# Side-chain replacements in a minibinder against FliJ

The target is the flagellar protein FliJ from Rhodobacterales.

Target sequence: MKDVFTRMKQVSDIMLDAALAELHSIRQQQAGHQKAIEDLRRKKAEIHRLAVASENPIEAILHAETWNAWHQKKIITHNSALAQLNVIAEEAELKARQQFGRQQATQNLQQKQLSAQKSIAQRRAAET

Starting binder sequence: PSEEERDIEIMLDALIELARDPGDEEAEEILEEFIERLEASDSPRIREIARIAREVLEEIRRAR

Here is the predicted structure of the unmutated complex.
């Protein structure tokens, strides 16, 4: 007879793997937006430094304001995407924890079944 | 998650509860209901999951 609890554990393993893959994908998207924001902030700071160090800082600062407005609009877009991804990530983390709990429970059931089968076999052998 | 995935999760939760407490009549009723739903699925894979779950339910019942 095939061990039915082993097969039930396989089902829970598949469900856990799917939840972890989804969580990983969401975290990769978050990291992409975070990196883009970091790059945009660095470029804003660089533009400001170059403008202040210019021979004509007033004119350079006026030009930098246009570039900085564009960078800030992009930062706002990335932050909006991150806010949505953060909500989705929290849901995916909860699902992954629930699936891990199920995987652990089915593993425990498998071990209990194997221990019970061993005990029964030992008792029957002692009776013969 | 799809509706069938949700049904599998409910079935697994009921199975785990019944295995921990074989006298839990509510868990047994939920488990039977959701096994029946999954046995009626158009998916051969889902029906196989249901078949495995039914074998586990029968094992729990025999051990009581």
């Amino acid at each position: 007879m095939k061990d039915v609890f082993t097969r039930m554990k396989q089902v829970s393993d598949i469900m856990l793997d799917a939840a972890l893959a989804e969580l990983h994908s969401i975290r990769q998207q978050q990291a992409g937006h975070q990196k883009a924001i970091e790059d945009l902030r660095r470029k804003k700071a660089e533009i400001h430094r170059l403008a202040v160090a210019s021979e004509n800082p007033i004119e350079a600062i006026l030009h930098a304001e246009t570039w900085n407005a564009w960078h800030q609009k992009k930062i706002i877009t990335h932050n909006s995407a991150l806010a949505q991804l953060n909500v989705i990530a929290e849901e995916a983390e909860l699902k992954a924890r629930q699936q891990f709990g199920r995987q652990q429970a089915t593993q425990n059931l498998q071990q209990k079944q194997l221990s019970a089968q061993k005990s029964i076999a030992q008792r029957r052998a002692a009776e013969t | 998650p799809s509706e069938e995935e949700r049904d599998i999760e409910i079935m697994l939760d009921a199975l785990i509860e019944l295995a921990r407490d074989p006298g839990d009549e509510e868990a047994e009723e939920i488990l039977e209901e959701f096994i029946e739903r999954l046995e009626a699925s158009d998916s051969p894979r889902i029906r196989e999951i249901a078949r495995i779950a039914r074998e586990v339910l029968e094992e729990i019942r025999r051990a009581r």

All structures and outcomes here are computational predictions, and none comes from an experiment.

## 1. I16M and I49L

With I16M and I49L together, predicted binding is far weaker than in the parent sequence, here the starting design. Binder I16, in helix 1, rests against target R102, A105 and T106, while I49, in helix 3, meets target V11. The candidate has no reliable docking position. Both replacements stay hydrophobic, so shape may be the issue, but we cannot tell which is responsible.

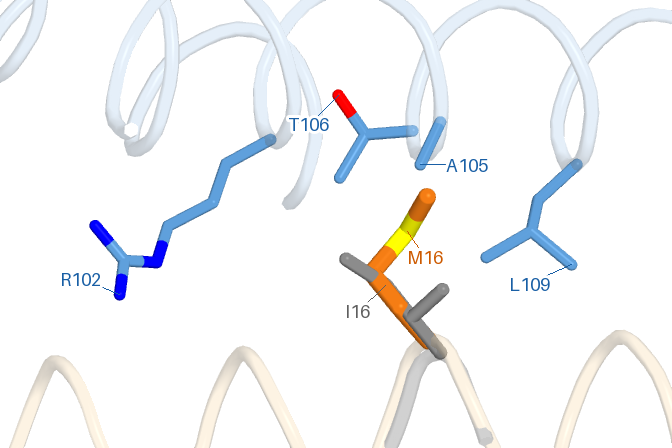
I16M overlaid on the earlier pose near target R102, A105, T106 and L109, with the old side chain gray, the new one orange and target residues blue. Each close-up shows one of several predicted models, with close polar atoms joined by dashes; the discussion ignores those that don't recur across predictions.

## 2. R51I

R51I is predicted to reduce affinity sharply. Binder R51, in helix 3, lies near target R7, so isoleucine removes a potential repulsion between positive charges. Yet the complex can no longer be modelled with confidence, which the contacts do not explain.

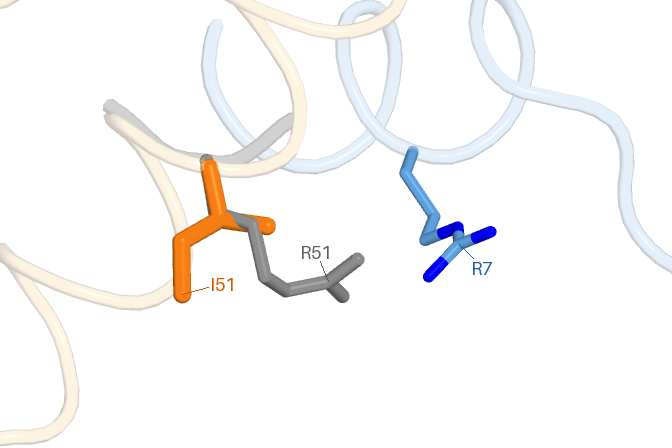
R51I beside target R7.

## 3. I8A and E9D

If the binder takes I8A and E9D, its complex is expected to form more readily. In helix 1, I8 lies against target M15, which alanine only grazes. Binder E9 contacts target M15 and R102 and hydrogen-bonds to Q99; the shorter aspartate leaves M15, keeps the other two and adds a salt bridge to R102.

The binder also shifts. Its A19 moves from target L109 to M8, I49 gains target I14, and I52 gains target V11, while L12 leaves target M8 and R51 draws away from target R7. The salt bridge and the new seating are both plausible contributors, and neither replacement can be credited alone. Both enter the parent sequence.

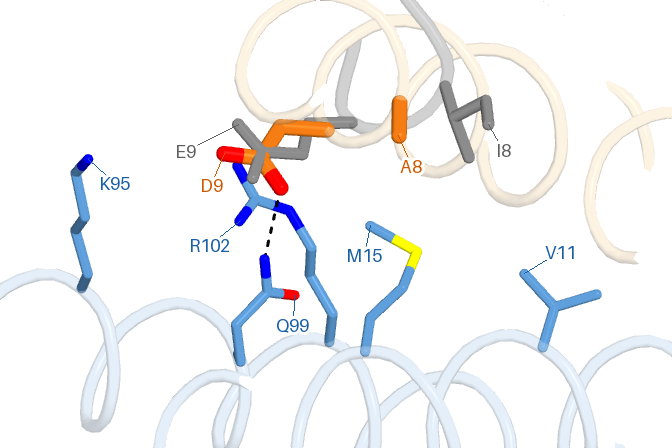
I8A and E9D with target V11, M15, K95, Q99 and R102.

## 4. I52V

I52V seems to hurt binding in the prediction. Either side chain at this helix 3 position touches target R7 and V11. Valine is one carbon smaller, so it probably covers the same surface less completely.

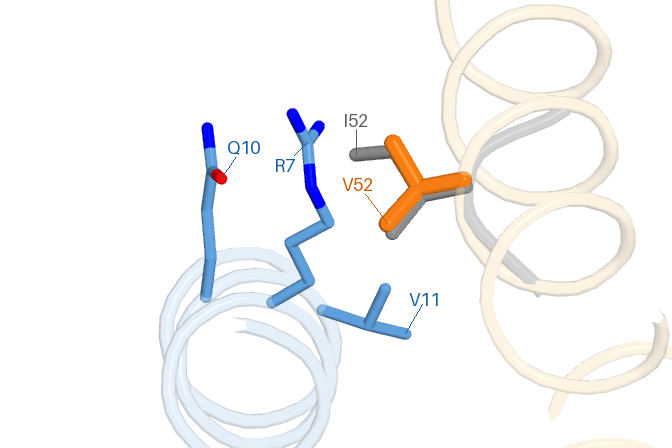
I52V with target R7, Q10 and V11.

## 5. L12Y

In this binder, L12Y leaves predicted binding about the same. Binder L12, in helix 1, contacts target S12, M15 and R102. Tyrosine also reaches target M8 and V11, and hydrogen-bonds to T106 and the M8 backbone. Meanwhile binder I16 loses target T106, and binder E59 loses target M1. Those losses, or the cost of taking a hydroxyl out of water, may cancel the gains. The parent sequence keeps leucine.

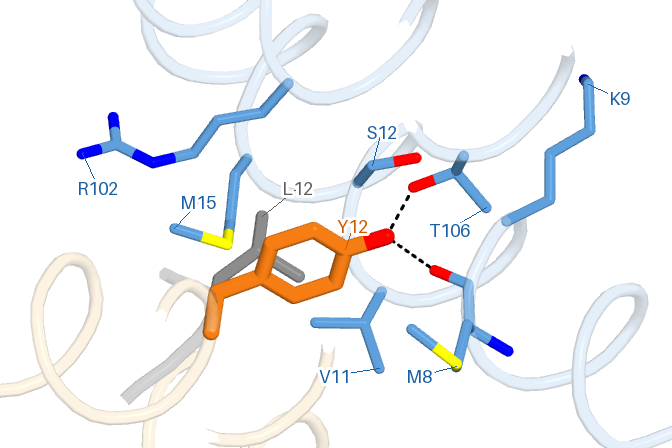
L12Y among target M8, V11, S12, M15, R102 and T106.

## 6. L15T

In the L15T candidate, the modelled association is much weaker than in the parent sequence. Binder L15, in helix 1, leans on target M8; with threonine, no dependable pose emerges. A short, polar side chain is probably a poor partner for methionine.

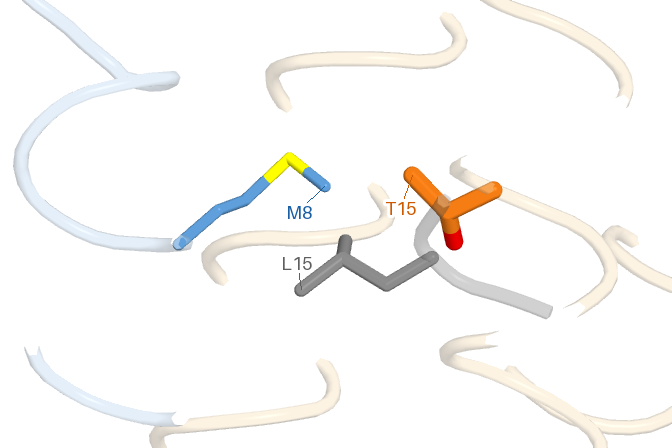
L15T beside target M8.

## 7. D9L

D9L is predicted to be strongly affinity-reducing. The binder's aspartate makes a hydrogen bond to target Q99 and a salt bridge to R102. Leucine can make neither, and the docking becomes uncertain, suggesting that this polar pair anchors helix 1.

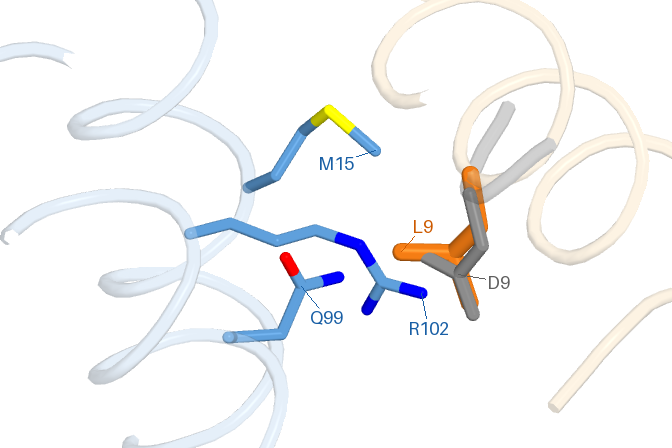
D9L with target M15, Q99 and R102.

## 8. L15V

With L15V, the complex is expected to form far less readily. Valine keeps the partner for target M8 hydrophobic, yet it too yields no reliable pose, so polarity alone cannot account for L15T. Valine and threonine are both short and β-branched, and leucine's reach or its greater comfort in a helix may be what matters.

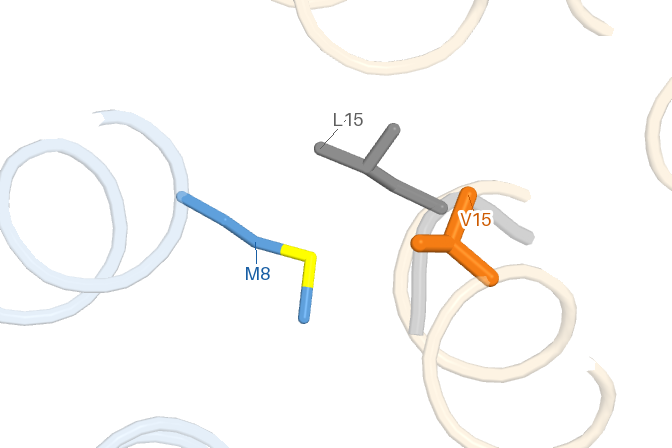
L15V beside target M8.

## 9. V56I

V56I appears to hurt modelled binding. Binder V56, in helix 3, touches target V4, R7 and M8, whereas isoleucine keeps only R7 and M8. A larger side chain losing a neighbor suggests there is little room here.

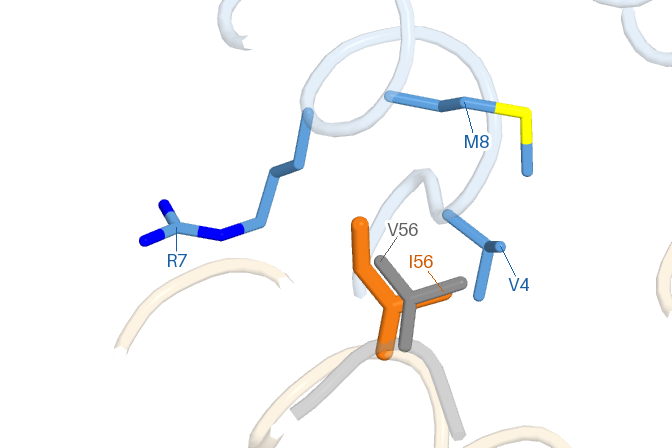
V56I with target V4, R7 and M8.

## 10. V56A

V56A boosts predicted binding. Alanine gives up target V4 and M8 and retains only R7, but binder E55 now meets that arginine too, and binder L12 gains target V11. Binder E59 leaves target M1 and approaches the like-charged D3. Given the isoleucine result, I suspect that less bulk lets helix 3 settle more comfortably against the target. A56 joins the parent sequence.

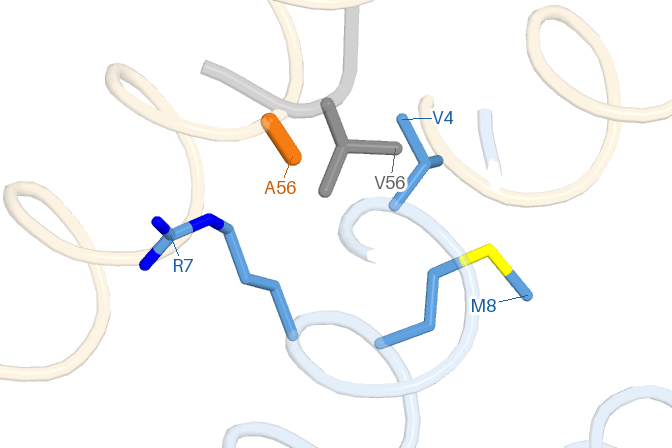
V56A with target V4, R7 and M8.

## 11. L12F

In the L12F candidate, the predicted interaction is stronger than in the parent sequence. Phenylalanine keeps leucine's contacts with target V11, S12, M15 and R102 and adds M8. Elsewhere, binder I16 loses target T106, I49 loses target M15, and E59 loses a hydrogen bond to the target's M1 backbone.

The ring probably fills this largely nonpolar patch without the cost of burying tyrosine's hydroxyl. The comparison is imperfect, since tyrosine was tried before V56A. F12 is carried forward.

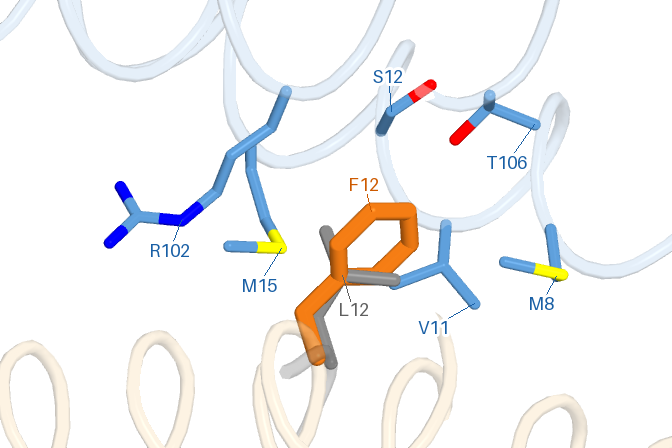
L12F among target M8, V11, S12, M15, R102 and T106.

## 12. A8V

The prediction marks A8V as affinity-reducing. Valine restores the packing on target M15 that alanine only hints at, but binder R45 loses target A18. Extra bulk here may prop the binder away from a better seating, and valine also suits a helix less well.

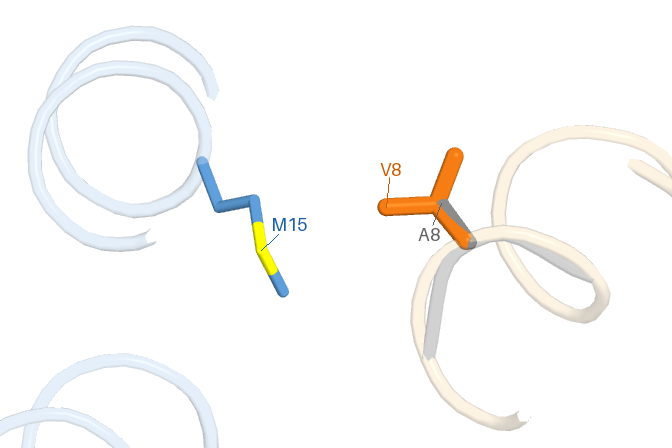
A8V beside target M15.

## 13. E59S

With E59S, the complex is expected to form about as readily. Binder E59, in helix 3, lies against target D3 and V4, despite sharing the negative charge of D3. Serine replaces that with a hydrogen bond to D3. Better electrostatics and lost packing may balance, and the parent sequence keeps glutamate.

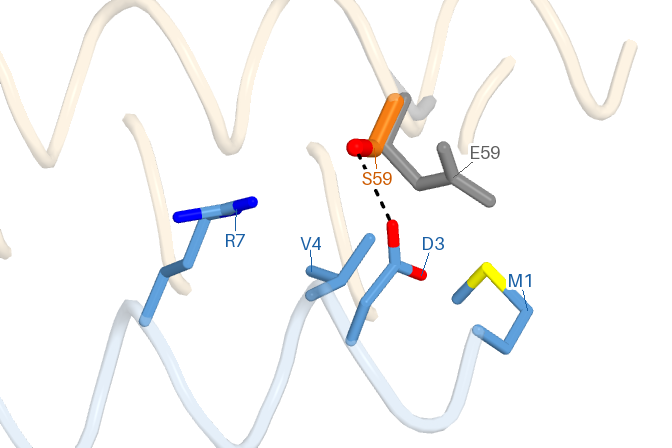
E59S with target M1, D3, V4 and R7.

## 14. I49H

I49H looks very damaging to predicted binding. Binder I49 sits on target V11 and I14, and with histidine the binder's placement becomes unreliable. A flat, polar ring probably fits this aliphatic patch poorly. The earlier I49L came with I16M, so whether leucine would do here remains open.

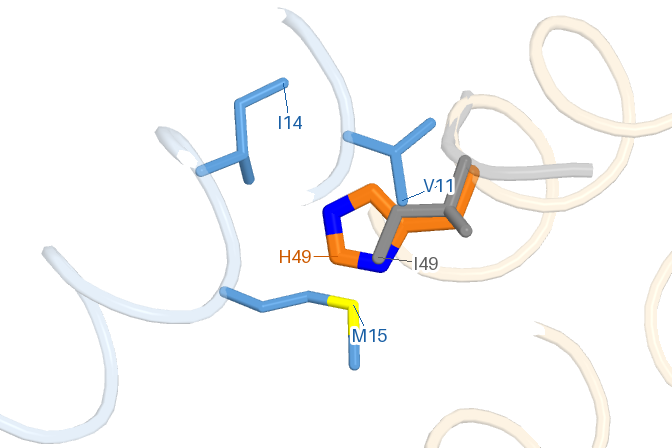
I49H with target V11, I14 and M15.

## 15. A53K

A53K greatly reduces predicted binding. Binder A53, in helix 3, only brushes target V11, yet lysine leaves no credible pose. A long, charged side chain may have neither room nor a partner there; a residue making little contact can still need to be small.

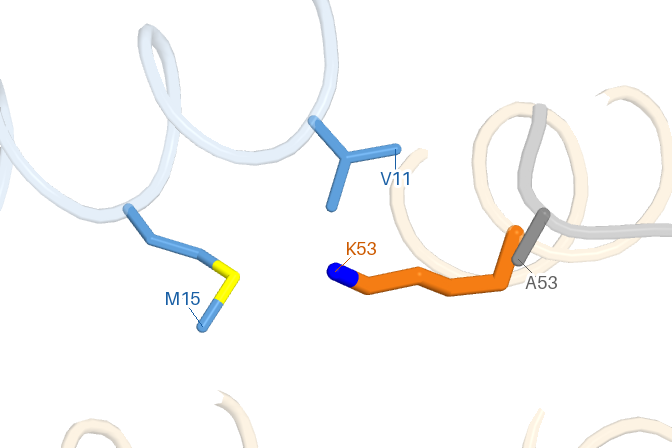
A53K overlaid on the earlier pose near target V11 and M15.

## 16. A56Q

In the A56Q candidate, computed binding is far weaker than in the parent sequence. Alanine touches target R7, whereas glutamine holds no lasting contact with the target. The binder shifts, its I52 leaving target Q10 and its E59 leaving target D3. With alanine ahead of valine, and valine ahead of isoleucine, this again points to limited space, though glutamine's polarity may contribute.

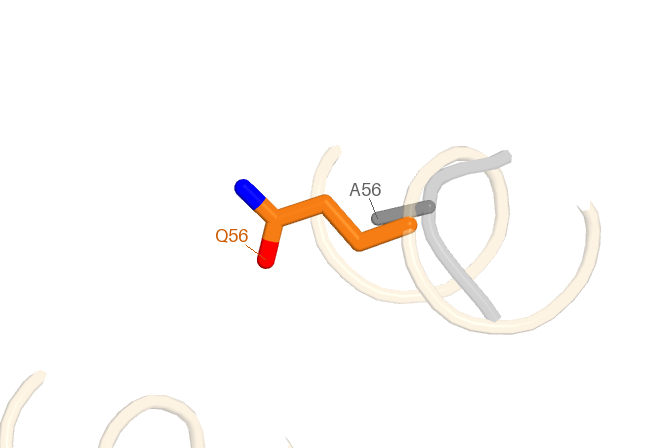
A56Q with the old binder overlaid on the new pose and no target residue close enough to draw.

## 17. E25P

E25P comes out roughly neutral for predicted affinity. Neither residue makes a persistent contact with the target from this position in helix 2. Proline often disrupts helices, but is probably tolerated because it falls near the start of this one. The parent sequence is unchanged.

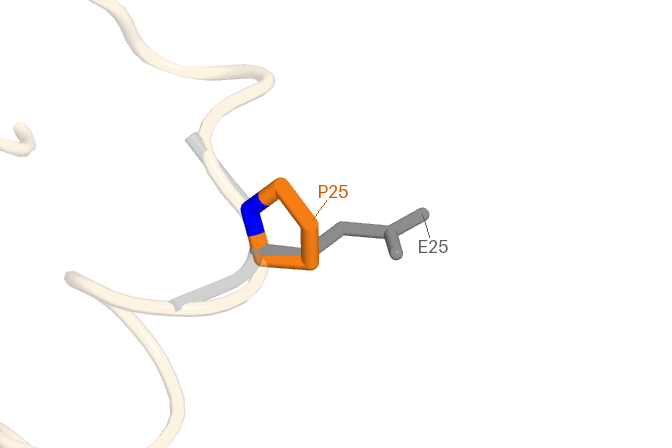
E25P, with no target residue close enough to draw.

## 18. I35L

With I35L, the complex is predicted to form about as readily as before. This helix 2 position has no regular target partner with either side chain, and the conservative exchange presumably disturbs the fold little. Isoleucine stays.

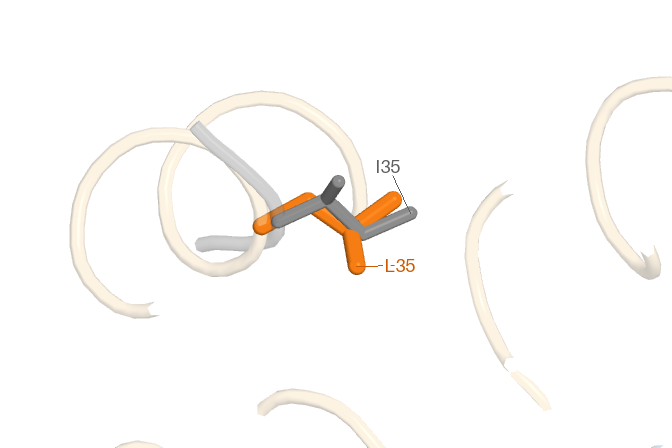
I35L, with no target residue close enough to draw.

## 19. E5D

E5D seems to matter little for modelled binding. Binder E5, in helix 1, forms a salt bridge with target K95, which the shorter aspartate does not sustain. That bridge, toward the edge of the interface, apparently contributes little. The parent sequence retains E5.

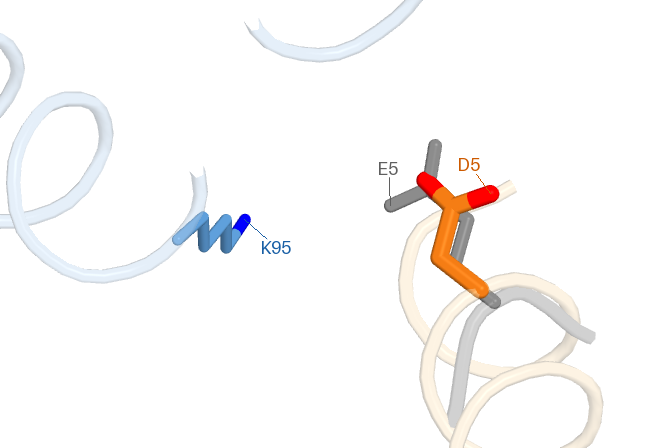
E5D with target K95.

## What this target wants from a binder

The best design carries I8A, E9D, L12F and V56A. It has a confidently modelled interface and is predicted to bind far better than the starting design.

Final binder sequence: PSEEERDADIMFDALIELARDPGDEEAEEILEEFIERLEASDSPRIREIARIAREALEEIRRAR

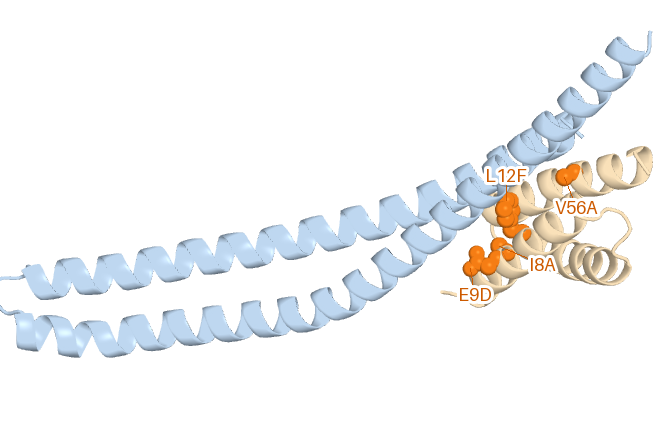
The final complex, with the target pale blue, the binder pale orange and side chains that differ from the start as orange spheres.

The predictions favor nonpolar cover for the target's M8, V11, I14 and M15, supplied by binder helices 1 and 3. That means phenylalanine at binder position 12, leucine at 15, and isoleucine at 49 and 52. Binder I16 and A19 also rest on target M8, though neither was varied alone.

Alongside this patch, they favor aspartate at binder position 9, pairing with target Q99 and R102. Binder D13 adds another salt bridge to R102, and binder E55 makes one to target R7, although their contributions are untested. Binder positions 8, 53 and 56 fare best as alanine among the residues tried, probably because small side chains let the helices sit close.

The replacements to avoid, by these predictions, are added bulk at those three alanines, shorter side chains at 15 or 52, histidine at 49 and a hydrophobe in place of D9. R51 is also worth keeping, for reasons its contacts do not reveal. Positions 5, 25, 35 and 59 tolerate the replacements tried. Extra contacts or hydrogen bonds do not by themselves improve predicted binding; what seems to count is how well each side chain's size and polarity fit its place.